An arginine on a target helix marks one edge of this site, with a hydrophobic helical surface and a proline-rich loop nearby. The target is an AraC family transcriptional regulator from Phytoactinopolyspora, possibly a single domain, and the binder is a nanobody. All structures and binding outcomes here are computed, not measured.

Target: MLDDAIGPDGQPVPDLELDLDVPDYVEHALRIIHKNPTEVISTAQLAQQVSIGERSLQLRFKRHLGVTPMAYVRAVRLDRIREILIDSRPGHGPTLDRISREWGFNHYGHFAAEYRNRFGERPNETLRRRPDATAT

Starting nanobody, numbered sequentially: EVQLQESGGGLVQAGGSLRLSCAASGSISGAILVGWYRQAPGKQREVVAVIIGNGMINYVDSVKGRFTISRDNAKNTVYLQMNSLKPEDTAVYYCNVRQFRGSITNEWGKGTLVTVSS

Co-folded model of the target and the binder:
Amino acid sequence: MLDDAIGPDGQPVPDLELDLDVPDYVEHALRIIHKNPTEVISTAQLAQQVSIGERSLQLRFKRHLGVTPMAYVRAVRLDRIREILIDSRPGHGPTLDRISREWGFNHYGHFAAEYRNRFGERPNETLRRRPDATAT
Amino acid sequence: EVQLQESGGGLVQAGGSLRLSCAASGSISGAILVGWYRQAPGKQREVVAVIIGNGMINYVDSVKGRFTISRDNAKNTVYLQMNSLKPEDTAVYYCNVRQFRGSITNEWGKGTLVTVSS
């Protein structure tokens, strides 16, 4: 059940049963990522902050979370962009191209596709649905 | 804490199909993992299918090619399409969501019974 299988893209297939006993340094890494996801720019940097080797952090993220550290960082960045778009006023918010670049996405088309895959709607659809500012 | 409710279970003949749904009471779009597990009578709960991170999917070997996991993040719902059902698939099916909210949380639904008759 824990055998190393290789997927069609040459990457290890994620384990079906992730180890629920998450080490303290992995939870620490998650806190760092969630606090300032744009300041986490490499796995090596994150590994240094939690005082373990880069390869060890990669292996632990795969074992316990099923993803690489930088894949997790990108997901958190998308979450933050969505929060900004939900709170934006029409006509006064940043352009979608600008906000995507500020959060480290180099190509709008790729950003929009990743956003849609994660949230089930395009970024401009989120922006058009404004929260009710007079909620009671 | 998110509450999870499964639906779509029932009695079906071998070779048939069912679609399970798992509705979450709150957002699961940021989940580390969403998945389906099952527990057959007298056996331990086993993983069936998982979606991890930004869409990596895996299945237990016994369901590959027959089951498809999917999610609709706008509706906070996870699905399991089960085709070519076999009596061995008879089990209570559970939805699972793992999230990070200051620490890792692990939420389970109450389960839905699937019975496959020969």

The arginine, target Arg118, initially hydrogen-bonds to the backbone of binder Ser29. Binder CDR2 lies against target Pro14, while CDR3 covers target Val22, Leu30, Arg31 and His34. Each mutant alters the binder and is compared with the working design, the best so far.

## Mutant 1

The swaps are Asn54 to Gly in CDR2 and Arg98 to Tyr in CDR3. Asn54 grazes target Arg118, and Arg98 grazes target Leu20 and His64. The pair is flagged for a predicted affinity loss and dropped. Tyr98 reaches target Leu30, but in a different pose, so neither swap can be blamed alone.

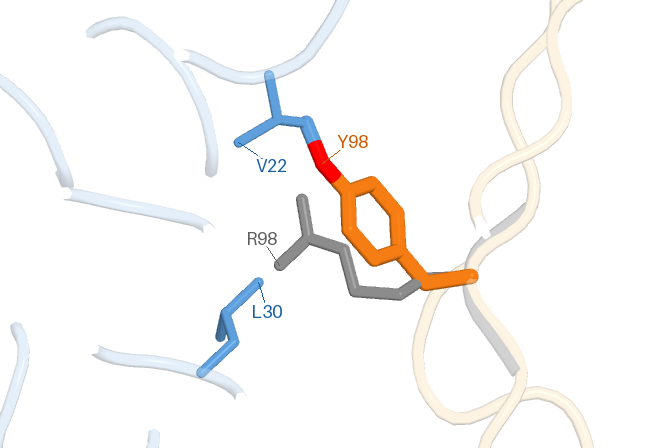
Arg98 to Tyr near target Val22 and Leu30, with the old binder laid onto the new pose (old side chain gray, new orange, target blue). Throughout, dashed lines are the polar contacts of just the one model drawn; the text counts only contacts that most of the models share.

## Mutant 2

Arg98 to Glu comes with Ile104 to Pro, replacing a CDR3 residue that rests on target Val22 and Leu30. Together they greatly weaken predicted binding and are discarded. No reliable pose emerges. Charge reversal could be responsible, as could proline's constraint on the loop.

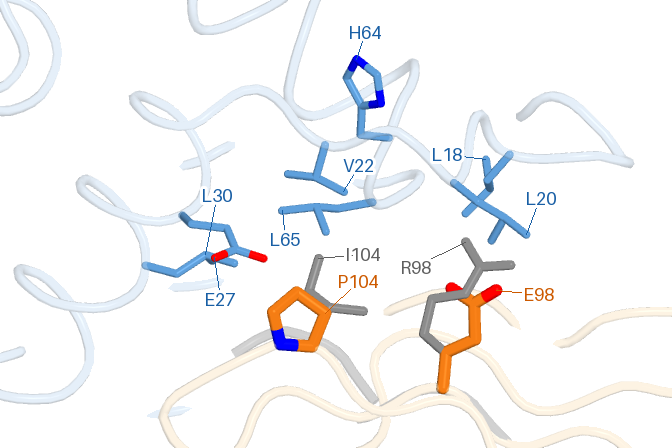
Arg98 to Glu and Ile104 to Pro, laid onto the earlier pose near target Leu20, Val22 and Leu30.

## Mutant 3

Asn54 to Gly is paired with Met56 to Ser, also in CDR2, where the methionine lies against target Pro14. The binder is expected to bind less tightly, so neither is kept. Its placement is uncertain, leaving no contacts to explain the loss.

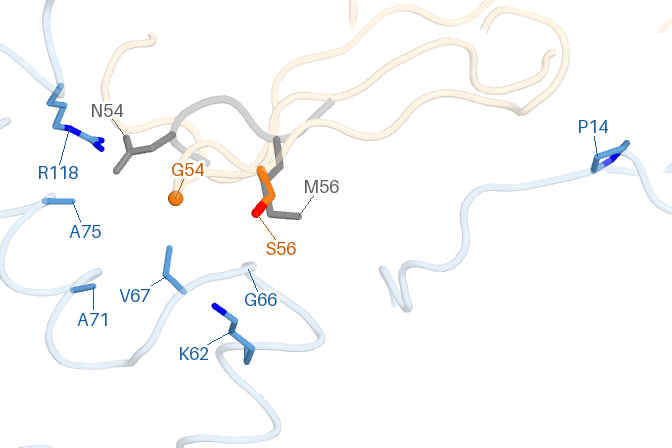
Asn54 to Gly and Met56 to Ser near target Pro14, Val67 and Arg118.

## Mutant 4

Arg98 to Val alone tests that light contact with target Leu20 and His64. Predicted affinity comes out behind, and arginine stays. No dependable pose is found, but the isolated swap suggests that arginine's length or charge matters more than its sparse contacts imply.

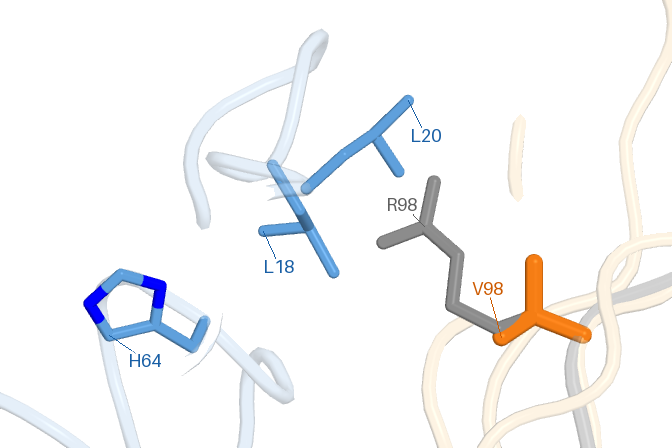
Arg98 to Val, laid onto the earlier pose near target Leu18, Leu20 and His64.

## Mutant 5

Asn54 to Gly now joins Ser103 to Gly, in CDR3, where the serine brushes target Glu27. The prediction places this mutant below the working design, which stands. The pose is unresolved; two added glycines may leave the loops too flexible.

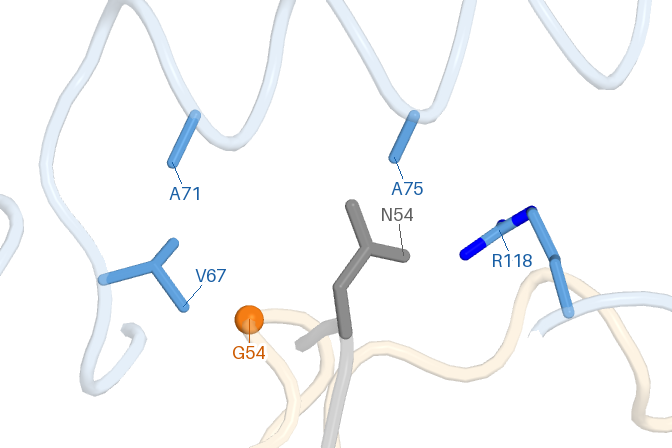
Asn54 to Gly, laid onto the earlier pose near target Val67, Ala75 and Arg118.

## Mutant 6

Gly53 to Phe accompanies Ser103 to Gly. Gly53, in CDR2, only skims target Arg118. The pair is flagged for a predicted affinity gain and enters the working design.

Phe53 packs against target Leu65, Val67, Tyr72, Ala75 and Arg118, while Gly103 still only brushes target Glu27. As the pose shifts, binder Asn54 hydrogen-bonds to the target backbone at Leu65 and Gly66, and binder Ile104 leaves target Leu30. Covering the hydrophobic patch is a plausible cause, though the swaps are not separated.

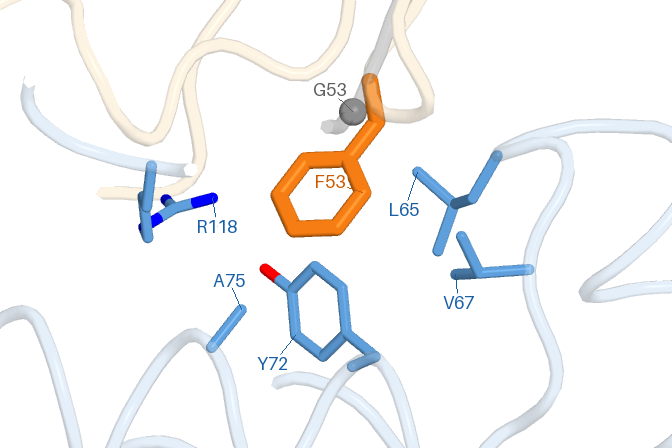
Gly53 to Phe among target Leu65, Val67, Tyr72, Ala75 and Arg118.

## Mutant 7

Val50 to Ser changes a CDR2 residue with no lasting target contact. It weakens predicted binding, so valine stays. Serine makes no lasting contact either, and the pose shifts. Contacts do not explain the loss; a hydrophobic side chain here may support the binding surface.

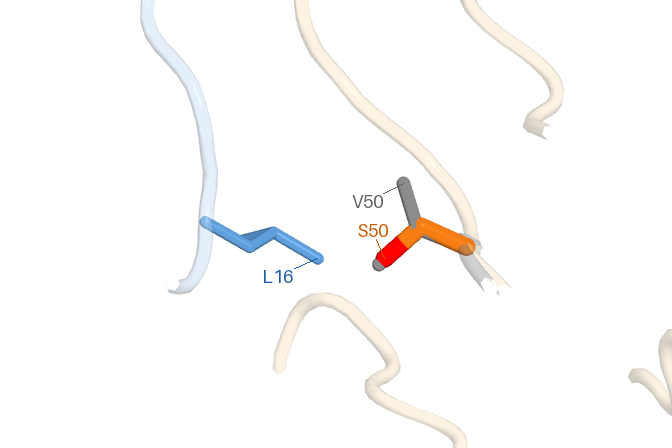
Val50 to Ser near target Leu16, with the old binder laid onto the new pose.

## Mutant 8

Phe53 to Leu trims the side chain on the patch around target Tyr72. The binder is expected to bind more tightly, and leucine is adopted.

Leu53 keeps target Val67, Tyr72 and Ala75, and its backbone hydrogen-bonds to target Arg118. In the shifted pose, binder Ile32 gains target Tyr72 and binder Ile52 gains target Pro14 and Gly66, though Asn54 loses its backbone partners. The smaller side chain probably lets its neighbours settle closer.

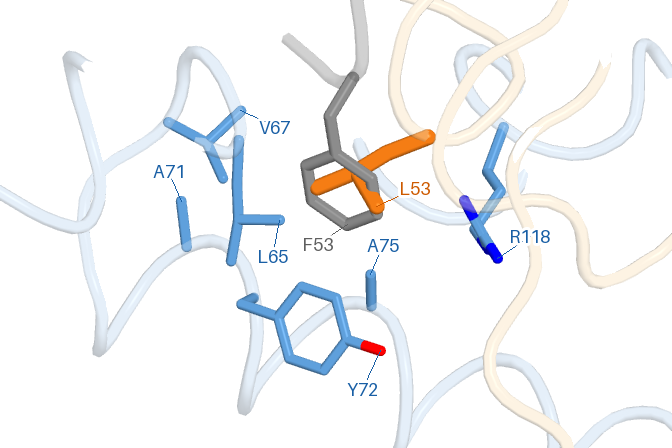
Phe53 to Leu among target Val67, Tyr72, Ala75 and Arg118.

## Mutant 9

Arg98 to Tyr is combined with Gly103 to Lys. Arg98 now lies on target Leu20 and hydrogen-bonds to the target's His64 backbone; Gly103 skims target Glu27 and Arg31. Predicted affinity comes out far behind, and both are dropped.

Tyr98 keeps the hydrogen bond but loses Leu20, and Lys103 merely grazes Glu27. Binder CDR2 loses contacts with target Pro14 and Gly66, suggesting that the CDR3 changes unseat the wider interface.

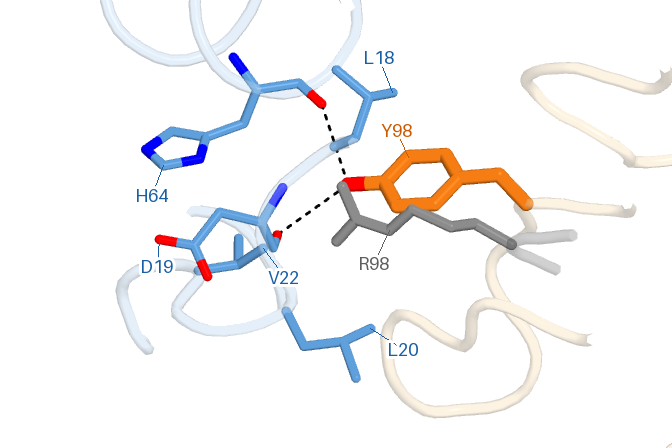
Arg98 to Tyr near target Leu20, Val22 and His64.

## Mutant 10

Gly30 to Ser, in CDR1, comes with Met56 to Ser. Gly30 lightly touches target Asp79 and Arg118, while Met56 covers target Pro14 and Val67. The prediction puts this mutant above the working design, which it replaces.

The backbones of binder Ser30 and Ala31 now hydrogen-bond to target Arg118. Ser56 makes no lasting contact, but binder Asn54 picks up target Val67 and binder Asn106 reaches target Leu20. Serine at 30 may steady CDR1. Met56 to Ser also appeared in mutant 3, so its own effect remains unclear.

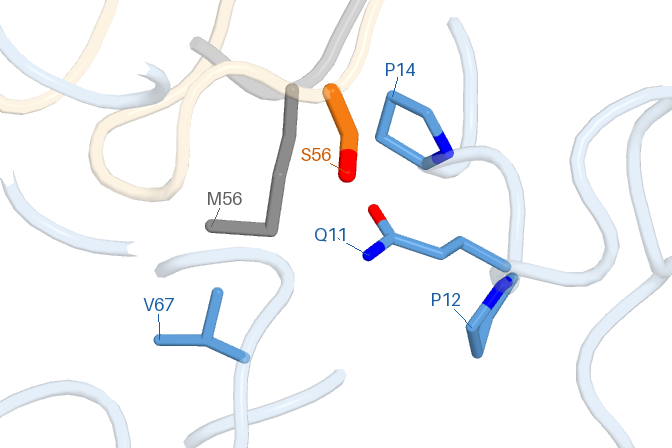
Met56 to Ser near target Pro12, Pro14 and Val67.

## Mutant 11

The CDR2 swaps are Asn58 to Ser and Tyr59 to Phe. Asn58 rests on target Pro14, while Tyr59 has no persistent partner. The pair is flagged for a predicted affinity loss and set aside. Neither new residue holds the target, and the pose moves. Serine may be too short to reach the loop.

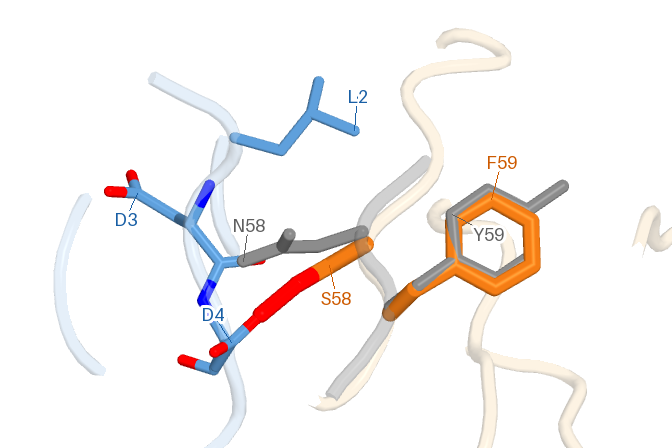
Asn58 to Ser and Tyr59 to Phe with target Leu2, Asp3 and Asp4, the old binder laid onto the new pose.

## Mutant 12

Leu53 to Trp joins Arg98 to Tyr. Leu53 sits on target Val67, Tyr72 and Ala75, and Arg98 on target Leu20. The swaps greatly weaken predicted binding and are not kept.

Trp53 trades target Val67 for packing on Arg118, and Tyr98 moves to target Val22. Binder Ser30 and Ala31 lose their bonds to target Arg118, as does binder Asn73 to the target's Phe119 backbone. Tryptophan may be too bulky, though Tyr98 could share the blame.

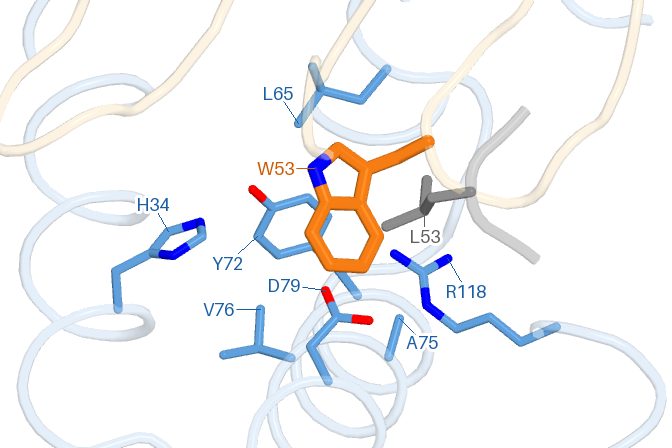
Leu53 to Trp near target Tyr72, Ala75 and Arg118.

## Mutant 13

Ser56 to Gln is paired with Asn106 to Trp in CDR3. Ser56 has no regular partner, and Asn106 lies against target Leu20. The binder is expected to bind less tightly, so the working design stands.

Gln56 finds no partner, and Trp106 still packs only on Leu20. The shifted pose costs binder Ala31 and Asn73 their hydrogen bonds to the target, perhaps to accommodate the added bulk.

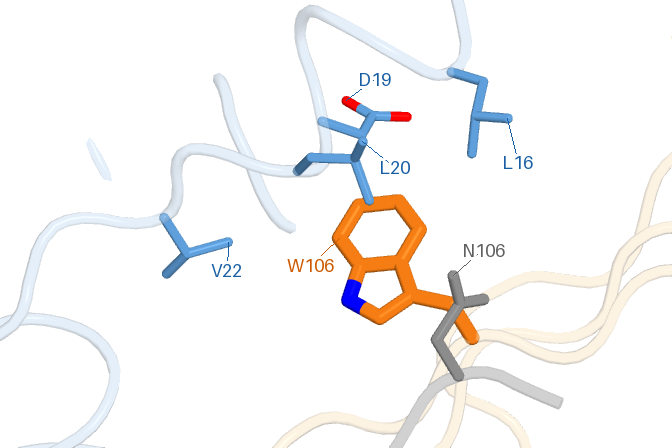
Asn106 to Trp near target Leu16, Leu20 and Val22.

## Mutant 14

Val50 to Ile and Ile57 to Phe both enlarge CDR2 side chains. Val50 now just reaches target Pro14, and Ile57 has no stable contact. Predicted affinity comes out ahead, and both are carried forward.

Ile50 packs against target Pro14 and Leu16, while Phe57 grazes target Val13 and Pro14. Binder framework Arg71 gains a hydrogen bond to the target's Arg118 backbone, though this brings two positive charges close. Fuller hydrophobic contact with the loop would fit the serine result at 50, but neither swap is isolated.

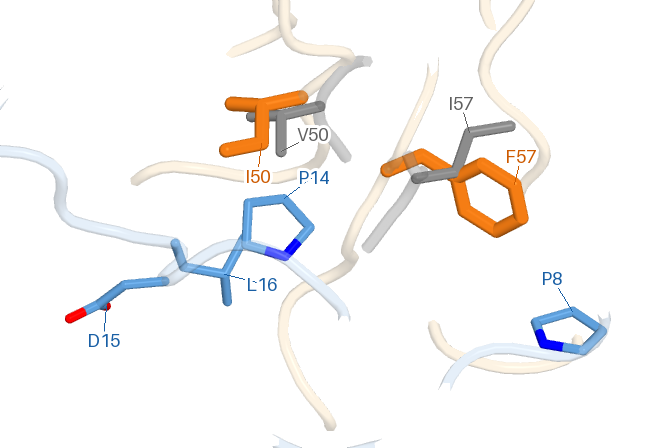
Val50 to Ile and Ile57 to Phe near target Pro14 and Leu16.

## Mutant 15

Ala31 to Trp, in CDR1, accompanies Asn58 to Val. Ala31 bonds to target Arg118 through its backbone. Asn58 packs on target Val13, Pro14 and Leu16 and hydrogen-bonds to the Pro14 backbone. The prediction places this mutant below the working design, and it is dropped.

Trp31 keeps its bond and adds packing on Arg118, but Val58 only skims target Ile6. Binder Ser30 and Ile50 lose their partners as the pose shifts. Valine's side chain cannot hydrogen-bond, which may help release the loop.

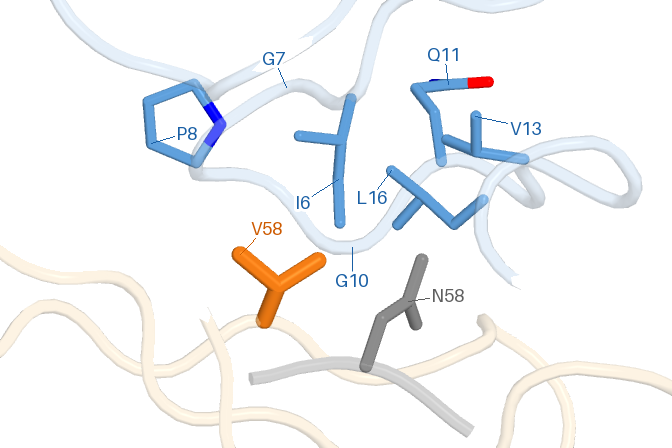
Asn58 to Val near target Ile6, Val13 and Leu16.

## What the target wants

Mutant 14 is the best overall, with a confidently modelled interface and far stronger predicted binding than the start. It carries Gly30 to Ser, Val50 to Ile, Gly53 to Leu, Met56 to Ser, Ile57 to Phe and Ser103 to Gly.

Final nanobody: EVQLQESGGGLVQAGGSLRLSCAASGSISSAILVGWYRQAPGKQREVVAIIILNGSFNYVDSVKGRFTISRDNAKNTVYLQMNSLKPEDTAVYYCNVRQFRGGITNEWGKGTLVTVSS

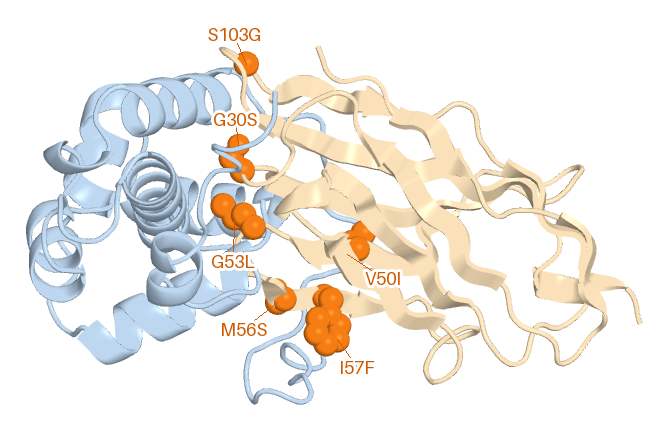
The final complex, with the target pale blue, the binder pale orange and side chains changed from the start as orange spheres.

The predictions favor a medium-sized hydrophobic residue at binder position 53, on target Val67, Tyr72 and Ala75, with leucine beating phenylalanine. They favor offering target Arg118 backbone hydrogen bonds from binder positions 30, 31 and 53. The target's Pro14 loop suits hydrophobic Ile50 and Ile52 alongside Asn58, which both packs and hydrogen-bonds. In CDR3, the favored design keeps long, charged Arg98 on target Leu20, aromatic Phe100 on target Leu30, Arg31 and His34, and aliphatic Ile104 on target Val22 and Leu30.

The clearest swaps to avoid are Val50 to Ser and Arg98 to Val, each predicted to hurt alone. Other replacements of Arg98, replacements of Asn54 or Asn58, proline at 104, and tryptophan at 31, 53 or 106 also look unfavorable, though each was seen only alongside another swap.